# Side-chain swaps in a nanobody against a Paenibacillus inhibitor I9 domain-containing protein

The target was an inhibitor I9 domain-containing protein from Paenibacillus.

Target sequence: MTKDEIIEVKASVGALKVDQIEKYINTNHKDFLNPENKKVIVYIEEPLVNLAPEQLQKLSKIKNMGAIVVNSLEELKGVL

Starting nanobody (both chains numbered sequentially): QVQLVETGGGLVQPGGSLKLSCAASGSLSLFDTIGWYRQAPGKQRELVATMSNKGGTKSEDSVKGRFTISRDNAKNTVYLQMNSLKPEDTAVYYCNARLELIISLDYWGQGTQVTVSS

Computed backbone of the complex, before any changes:
């Protein structure tokens, strides 16, 4: 965690839980965790290739909520 | 695992019409942009028409007024209606679906040949 960002690191899209990310973004969530409205970054370590439809759905959902999805340290540095 | 399959290509005379279809194995609504590109022999692949997930469209100037992109969400299919065809429209037409992350994820079909000739 930095003072300006929340960074969630996952080994794969399979490990990603959309509700966990929603707690950082949806101010109406009863368990809302981001009162300072920090930038939410989700770093997936496994390459994003040949994804199944349900994995794409997870990525599409969190991106449309406002999370920034990155797949490398280079991309991560670019959005800090 | 997401696959796109184009159909509807063929041989047509100048001035004729064709309708291309692209069926997806996954939901097209997962993508930010869907559309059509084409590649003529010896040339680079070029944009023909795209549609955003909000319904906005973009097309290349040479096809405006002649080609129309549309979609049928119930059939998970995107279409390209091609009217007033010209010999210069001869190309392989490719379907594309794109999820825009920092580095976009693109899915492409195998292509369908369109030949416009006397």
């Amino acid at each position: 965690m930095t003072k300006d960002e929340i960074i969630e690191v996952k080994a794969s899209v399979g490990a990603l839980k959309v509700d966990q990310i929603e707690k950082y973004i949806n101010t109406n969530h009863k368990d809302f965790l981001n009162p300072e409205n920090k930038k939410v970054i989700v770093y997936i370590e496994e390459p994003l290739v040949n994804l199944a439809p349900e994995q794409l759905q997870k990525l599409s959902k969190i991106k449309n909520m406002g999370a920034i999805v990155v797949n490398s340290l280079e991309e991560l540095k670019g959005v800090l | 695992q997401v696959q796109l399959v184009e159909t509807g290509g063929g041989l047509v005379q100048p001035g004729g019409s064709l309708k291309l279809s692209c069926a997806a194995s996954g939901s097209l609504s997962l993508f930010d942009t869907i559309g059509w590109y084409r590649q003529a022999p010896g040339k680079q692949r070029e944009l023909v028409a795209t549609m955003s997930n909000k319904g906005g469209t973009k097309s290349e100037d040479s096809v405006k007024g002649r080609f129309t992109i549309s979609r049928d969400n119930a059939k998970n299919t995107v279409y390209l209606q091609m009217n007033s065809l010209k010999p210069e429209d001869t190309a392989v037409y490719y379907c594309n679906a794109r999820l825009e992350l920092i580095i976009s994820l693109d899915y492409w079909g195998q292509g369908t040949q369109v030949t416009v000739s006397s």

All structures and outcomes here reflect a computational model's view of the interface, and none was measured in a laboratory.

## Trial 1: L101K/L105M

In the binder's CDR3, L101 lay against target K63 and V69, and L105 against target L48. L101K/L105M yielded a binder predicted to grip the target far less firmly than the starting design, which remained the running best. The complex could not be modelled reliably. A lysine beside target K63 may have been repelled, but the two swaps were not separated.

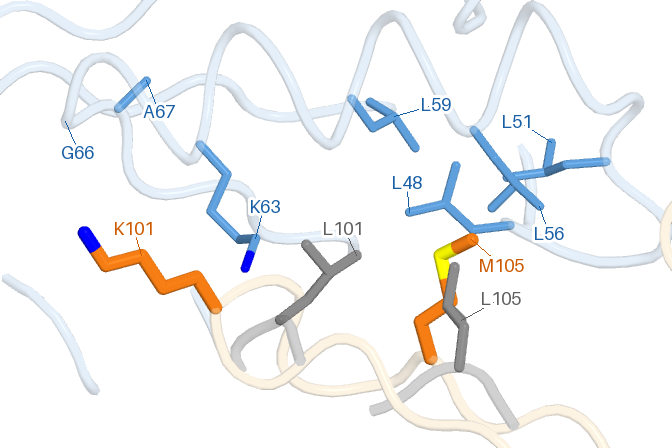
L101K/L105M near target L48, L56 and K63, with old side chains in gray, new ones in orange and target residues in blue. Throughout, dashed lines are the polar contacts of just the one model drawn; the text goes by what most predictions agree on, which may be fewer bonds.

## Trial 2: D32Q

D32, in CDR1, formed a salt bridge with target K63. As a result of D32Q, predicted affinity fell sharply. No dependable binding geometry emerged, plausibly because neutral glutamine could not replace the charge pairing.

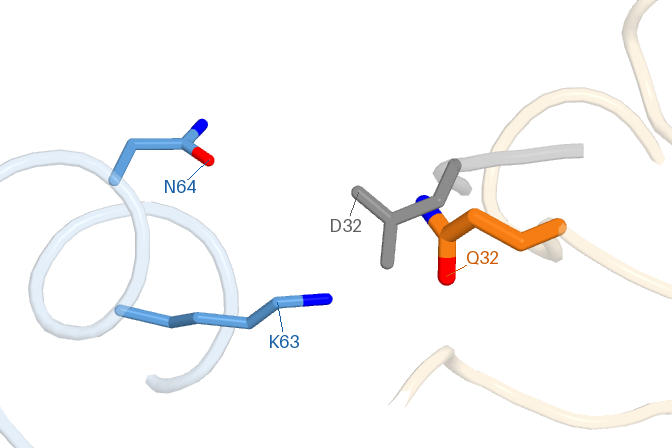
D32Q with target K63 and N64.

## Trial 3: E100R

E100, in CDR3, only grazed target K63. The modelled interaction of the E100R variant kept about the strength of the running best, and the swap was not retained. Arginine was equally peripheral, which probably explained why reversing the charge mattered so little.

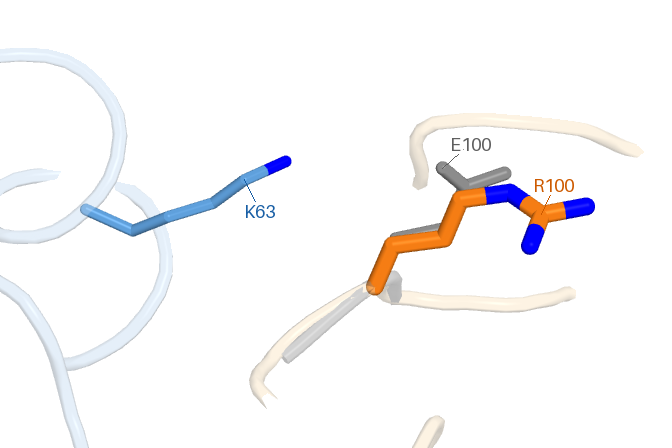
E100R with target K63.

## Trial 4: Y107E

Y107, at the end of CDR3, rested on target L56. Predicted affinity with Y107E showed no real departure from the running best, which stayed in place. Glutamate hardly reached L56, while binder Q1 gained a backbone hydrogen bond with target L51. The two effects may have offset each other.

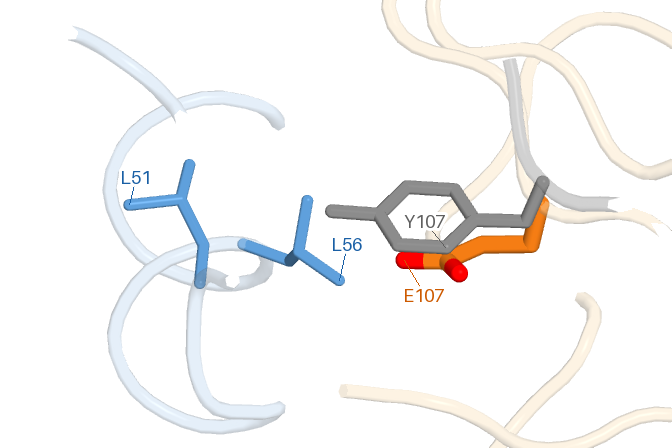
Y107E with target L51 and L56.

## Trial 5: I102V

I102, in CDR3, contacted target I68, E75 and V79. I102V was a predicted gain for binding and became the running best. Valine settled against target V70 and E75, while binder V2 lost its contact with target P53. One carbon shorter but still branched and nonpolar, valine may have fitted more easily between the target's strand and helix.

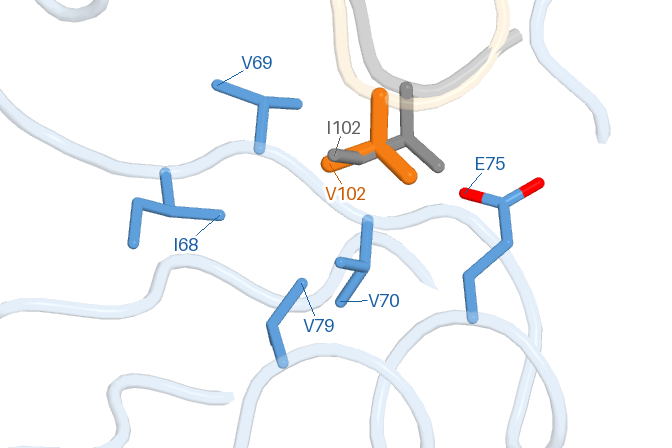
I102V with target I68, V70, E75 and V79.

## Trial 6: D32A

Binder D32 was still paired with target K63. D32A yielded a binder expected to hold the target far less firmly than the running best. Its placement on the target was uncertain. As with glutamine, loss of the negative charge was the likely cause.

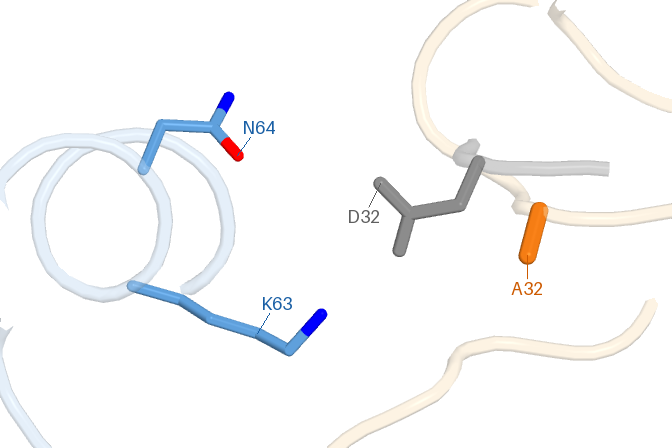
D32A with target K63 and N64.

## Trial 7: L30I/L105K

L30, in CDR1, touched target P53 and Q57 and made a backbone hydrogen bond to target S60, while L105 met target L48. With L30I/L105K, computed affinity decreased steeply. No reliable complex was obtained. Placing a charge against nonpolar L48 could have been costly, although the altered branching at position 30 could also have contributed.

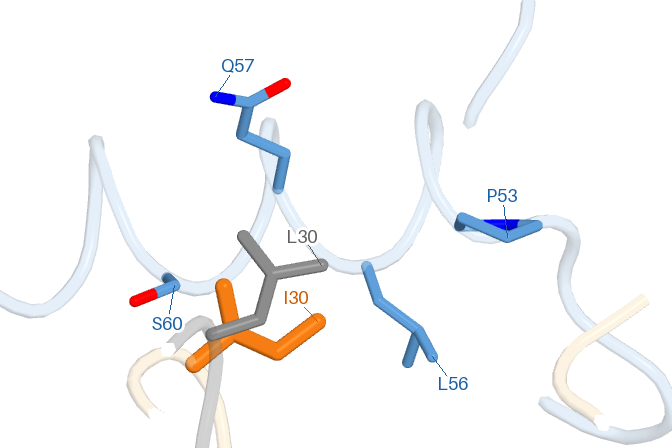
L30I with target P53, L56, Q57 and S60.

## Trial 8: L30Q/Y107F

Binder L30 lay along target P53, Q57 and S60, and Y107 on target L56. The modelled interaction of the L30Q/Y107F variant gained strength, making it the running best. Q30 kept the backbone bond to S60 and now touched L56, as did F107. Binder V2 regained target P53 and formed a backbone hydrogen bond with target L51, and binder L99 also reached L56. Closer packing around L56 may have explained the gain, but neither swap could be credited alone.

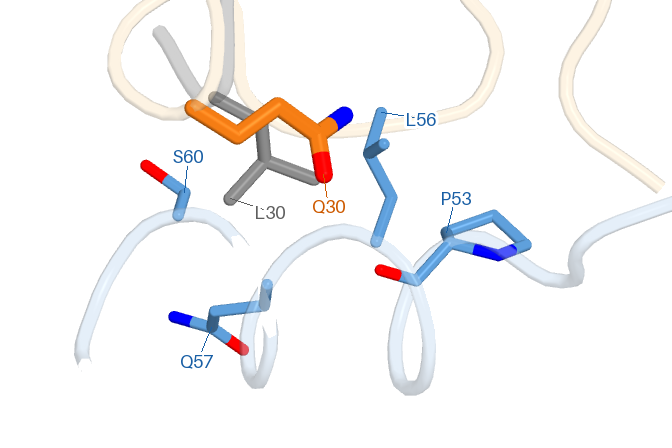
L30Q with target P53, L56, Q57 and S60.

## Trial 9: L99Y

L99, in CDR3, now sat against target L56, L59 and S60. Predicted affinity with L99Y showed a large decline from the running best. The model found no convincing arrangement of the two chains. The bulky ring probably could not be accommodated against this helix face.

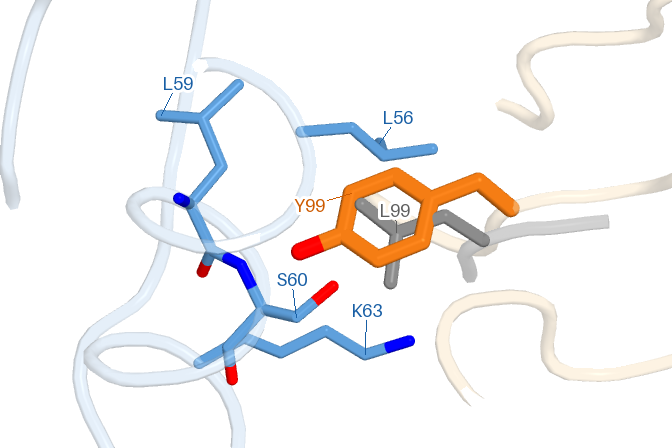
L99Y with target L56, L59, S60 and K63.

## Trial 10: D32E

Binder D32 supplied the salt bridge to target K63. D32E amounted to a predicted loss for binding. Glutamate preserved the bridge and also lay against K63, and binder E100 gained a backbone hydrogen bond to that lysine. These added contacts did not explain the decline. Charge seemed necessary but insufficient, with the shorter aspartate perhaps offering better geometry.

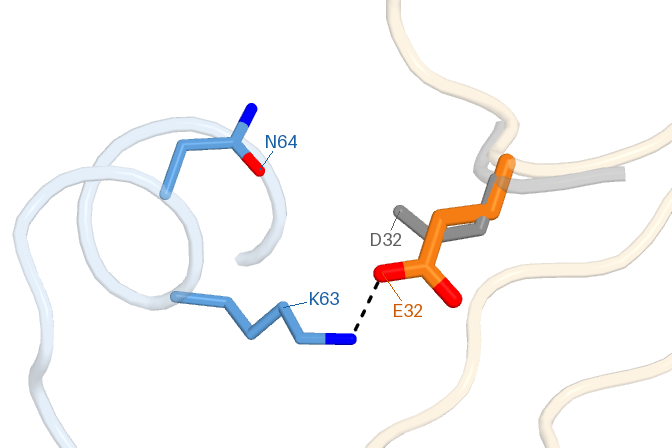
D32E with target K63 and N64.

## Trial 11: L99V

Binder L99 spanned target L56, L59 and S60. L99V yielded a binder with a much weaker predicted grip than the running best. Valine retained only the L56 contact and was apparently too short to fill the site. Together with L99Y, this suggested a narrow tolerance for size and shape.

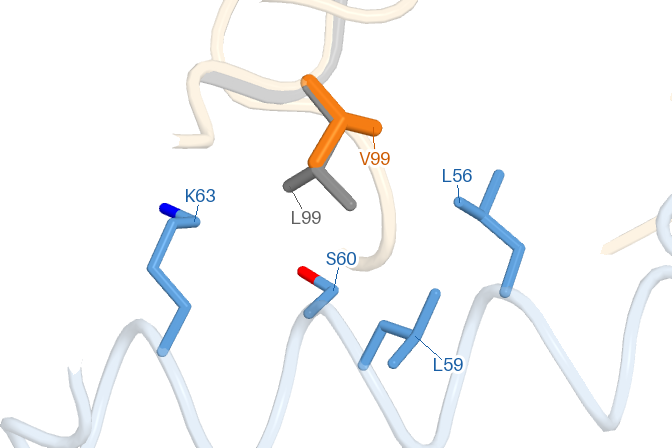
L99V with target L56, L59, S60 and K63.

## Trial 12: E100A

Binder E100 made only marginal contact with target K63. As a result of E100A, expected affinity decreased. Alanine was just as marginal, so the contacts offered no explanation. Since arginine had been tolerated, a long polar side chain may have mattered more than the sign of its charge.

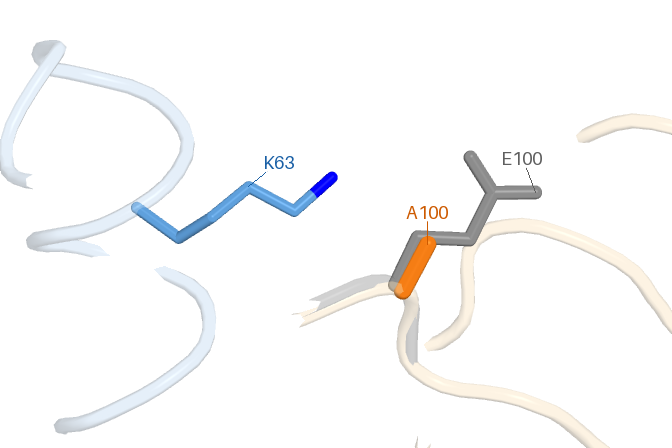
E100A with target K63.

## Trial 13: V102K

In the running best, binder V102 touched target V70, E75 and V79. The computed interaction of the V102K variant lost much of its strength. Lysine contacted the same residues but formed no salt bridge with E75. A long, charged side chain probably suited the two flanking valines poorly.

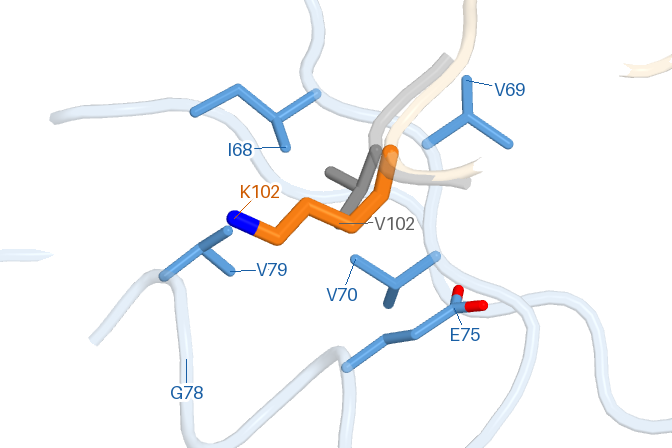
V102K with target V70, E75 and V79.

## Trial 14: L105F

Binder L105 rested against target L48. Predicted affinity with L105F dropped far below the running best. The variant could not be placed with confidence. Phenylalanine preserved the nonpolar character, so its larger, rigid ring was the likely difficulty.

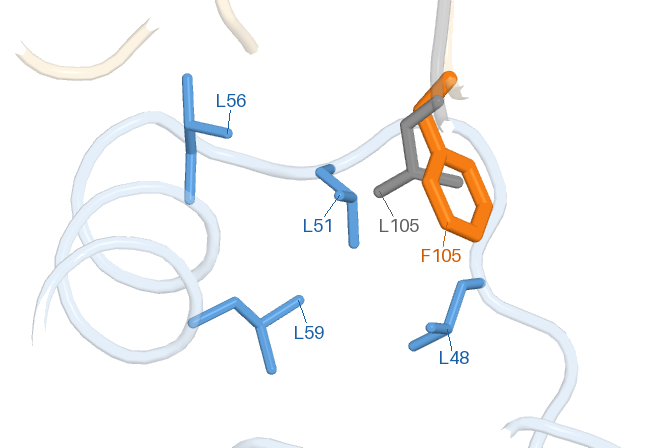
L105F with target L48, L51, L56 and L59.

## Trial 15: F31Y

F31, in CDR1, leaned on target L56. F31Y was essentially neutral for predicted binding and was not carried forward. Tyrosine maintained the contact, suggesting that the ring did the packing and the hydroxyl added little.

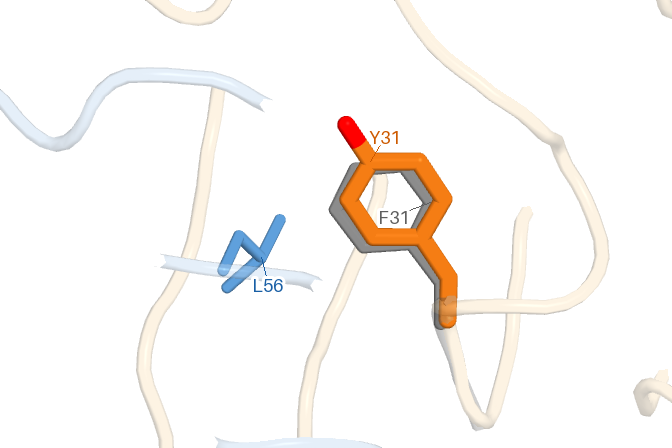
F31Y with target L56.

## Trial 16: D32R/L99F

Binder D32 paired with target K63, and L99 contacted target L56, L59 and S60. D32R/L99F yielded a binder predicted to grip far less firmly than the running best. No trustworthy complex resulted. Arginine would have set a positive charge against K63, and phenylalanine resembled the poorly tolerated tyrosine at position 99, so either could have been responsible.

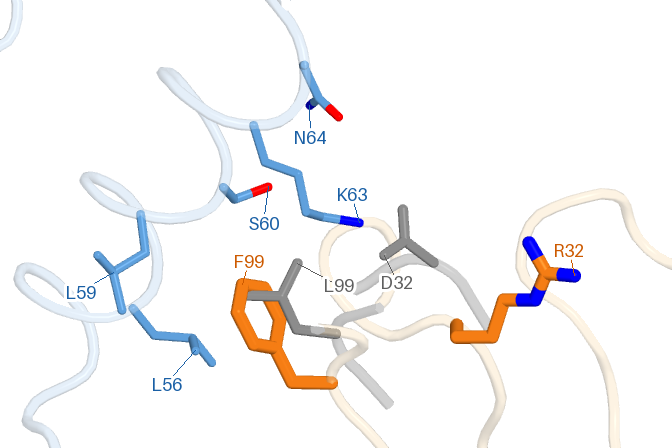
D32R/L99F with target L56, L59, S60 and K63.

## Trial 17: E100R/V102I

Binder E100 skimmed target K63, and V102 met target V70, E75 and V79. Following E100R/V102I, modelled affinity decreased. R100 remained peripheral, while I102 returned to its original contacts, touching I68 in place of V70. Because E100R alone had been neutral in the starting design and I102V favorable, the return to isoleucine was the likelier cause.

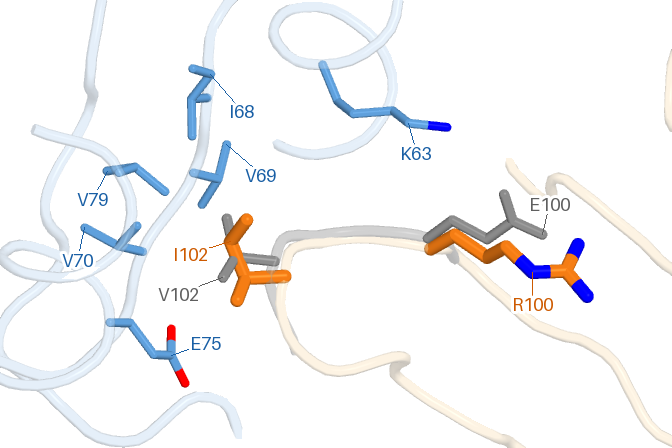
E100R/V102I with target K63, I68, V70, E75 and V79.

## Trial 18: L99F/V102G

Binder L99 lay on target L56, L59 and S60, and V102 on target V70, E75 and V79. The predicted interaction of the L99F/V102G variant was far weaker than that of the running best. Its binding geometry was unresolved. The ring may have crowded one site, while glycine may have emptied the other and loosened CDR3, but their contributions could not be distinguished.

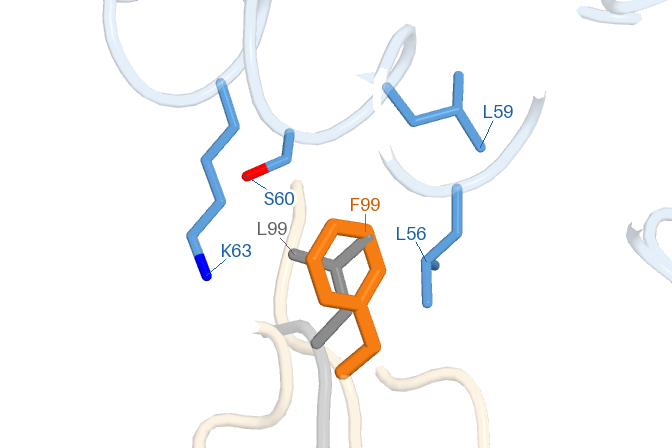
L99F with target L56, L59, S60 and K63.

## Trial 19: Q30D

Binder Q30 touched target L56 and made a backbone hydrogen bond to target S60. Predicted affinity with Q30D improved on the running best, and the swap was kept. Aspartate preserved both interactions and added packing against target Q57 and S60. No new salt bridge appeared, so the benefit may have come from a short polar side chain fitting this partly polar stretch of helix.

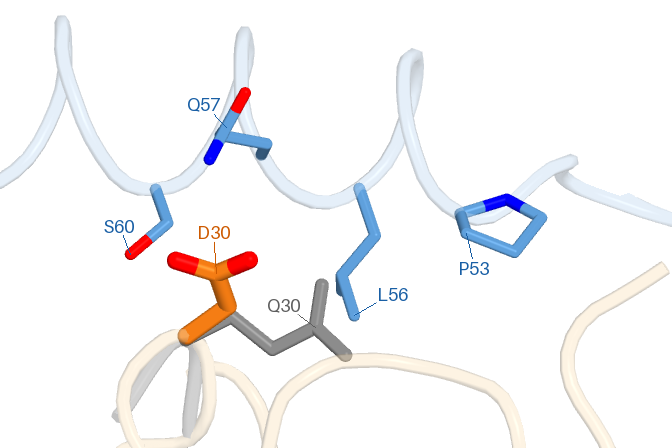
Q30D with target P53, L56, Q57 and S60.

## Overall best design

The Q30D variant was best overall and differed from the start by L30D/I102V/Y107F. Its interface was modelled with confidence, and its predicted binding was far stronger than that of the starting design.

Final sequence: QVQLVETGGGLVQPGGSLKLSCAASGSLSDFDTIGWYRQAPGKQRELVATMSNKGGTKSEDSVKGRFTISRDNAKNTVYLQMNSLKPEDTAVYYCNARLELVISLDFWGQGTQVTVSS

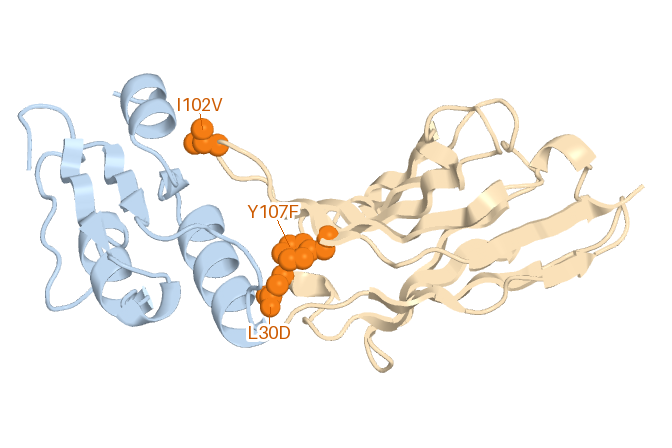
The final complex, with the target in pale blue, the binder in pale orange and side chains that differ from the start as orange spheres.

## What the predictions favored for this target

The predictions favored nonpolar packing around target L56, which met binder V2, D30, F31, L99 and F107, together with a salt bridge from binder D32 to target K63. Aspartate was preferred at position 32: neutral replacements were very costly, and even glutamate fell short.

In CDR3, the preference was for closely fitted aliphatic side chains, with leucine at 99 against target L56, L59 and S60, valine at 102 against target V70, E75 and V79, and leucine at 105 against target L48. The predictions argued against tyrosine or valine at 99, lysine at 102 and phenylalanine at 105. Binder L101 and I103 also contributed contacts, but neither was varied alone.

Aspartate was the favored residue among those tried at position 30, where the backbone bonded to target S60. Other positions allowed more latitude: 31 accepted phenylalanine or tyrosine, 107 tolerated losing its ring, and 100 accepted glutamate or arginine, though alanine lowered predicted affinity.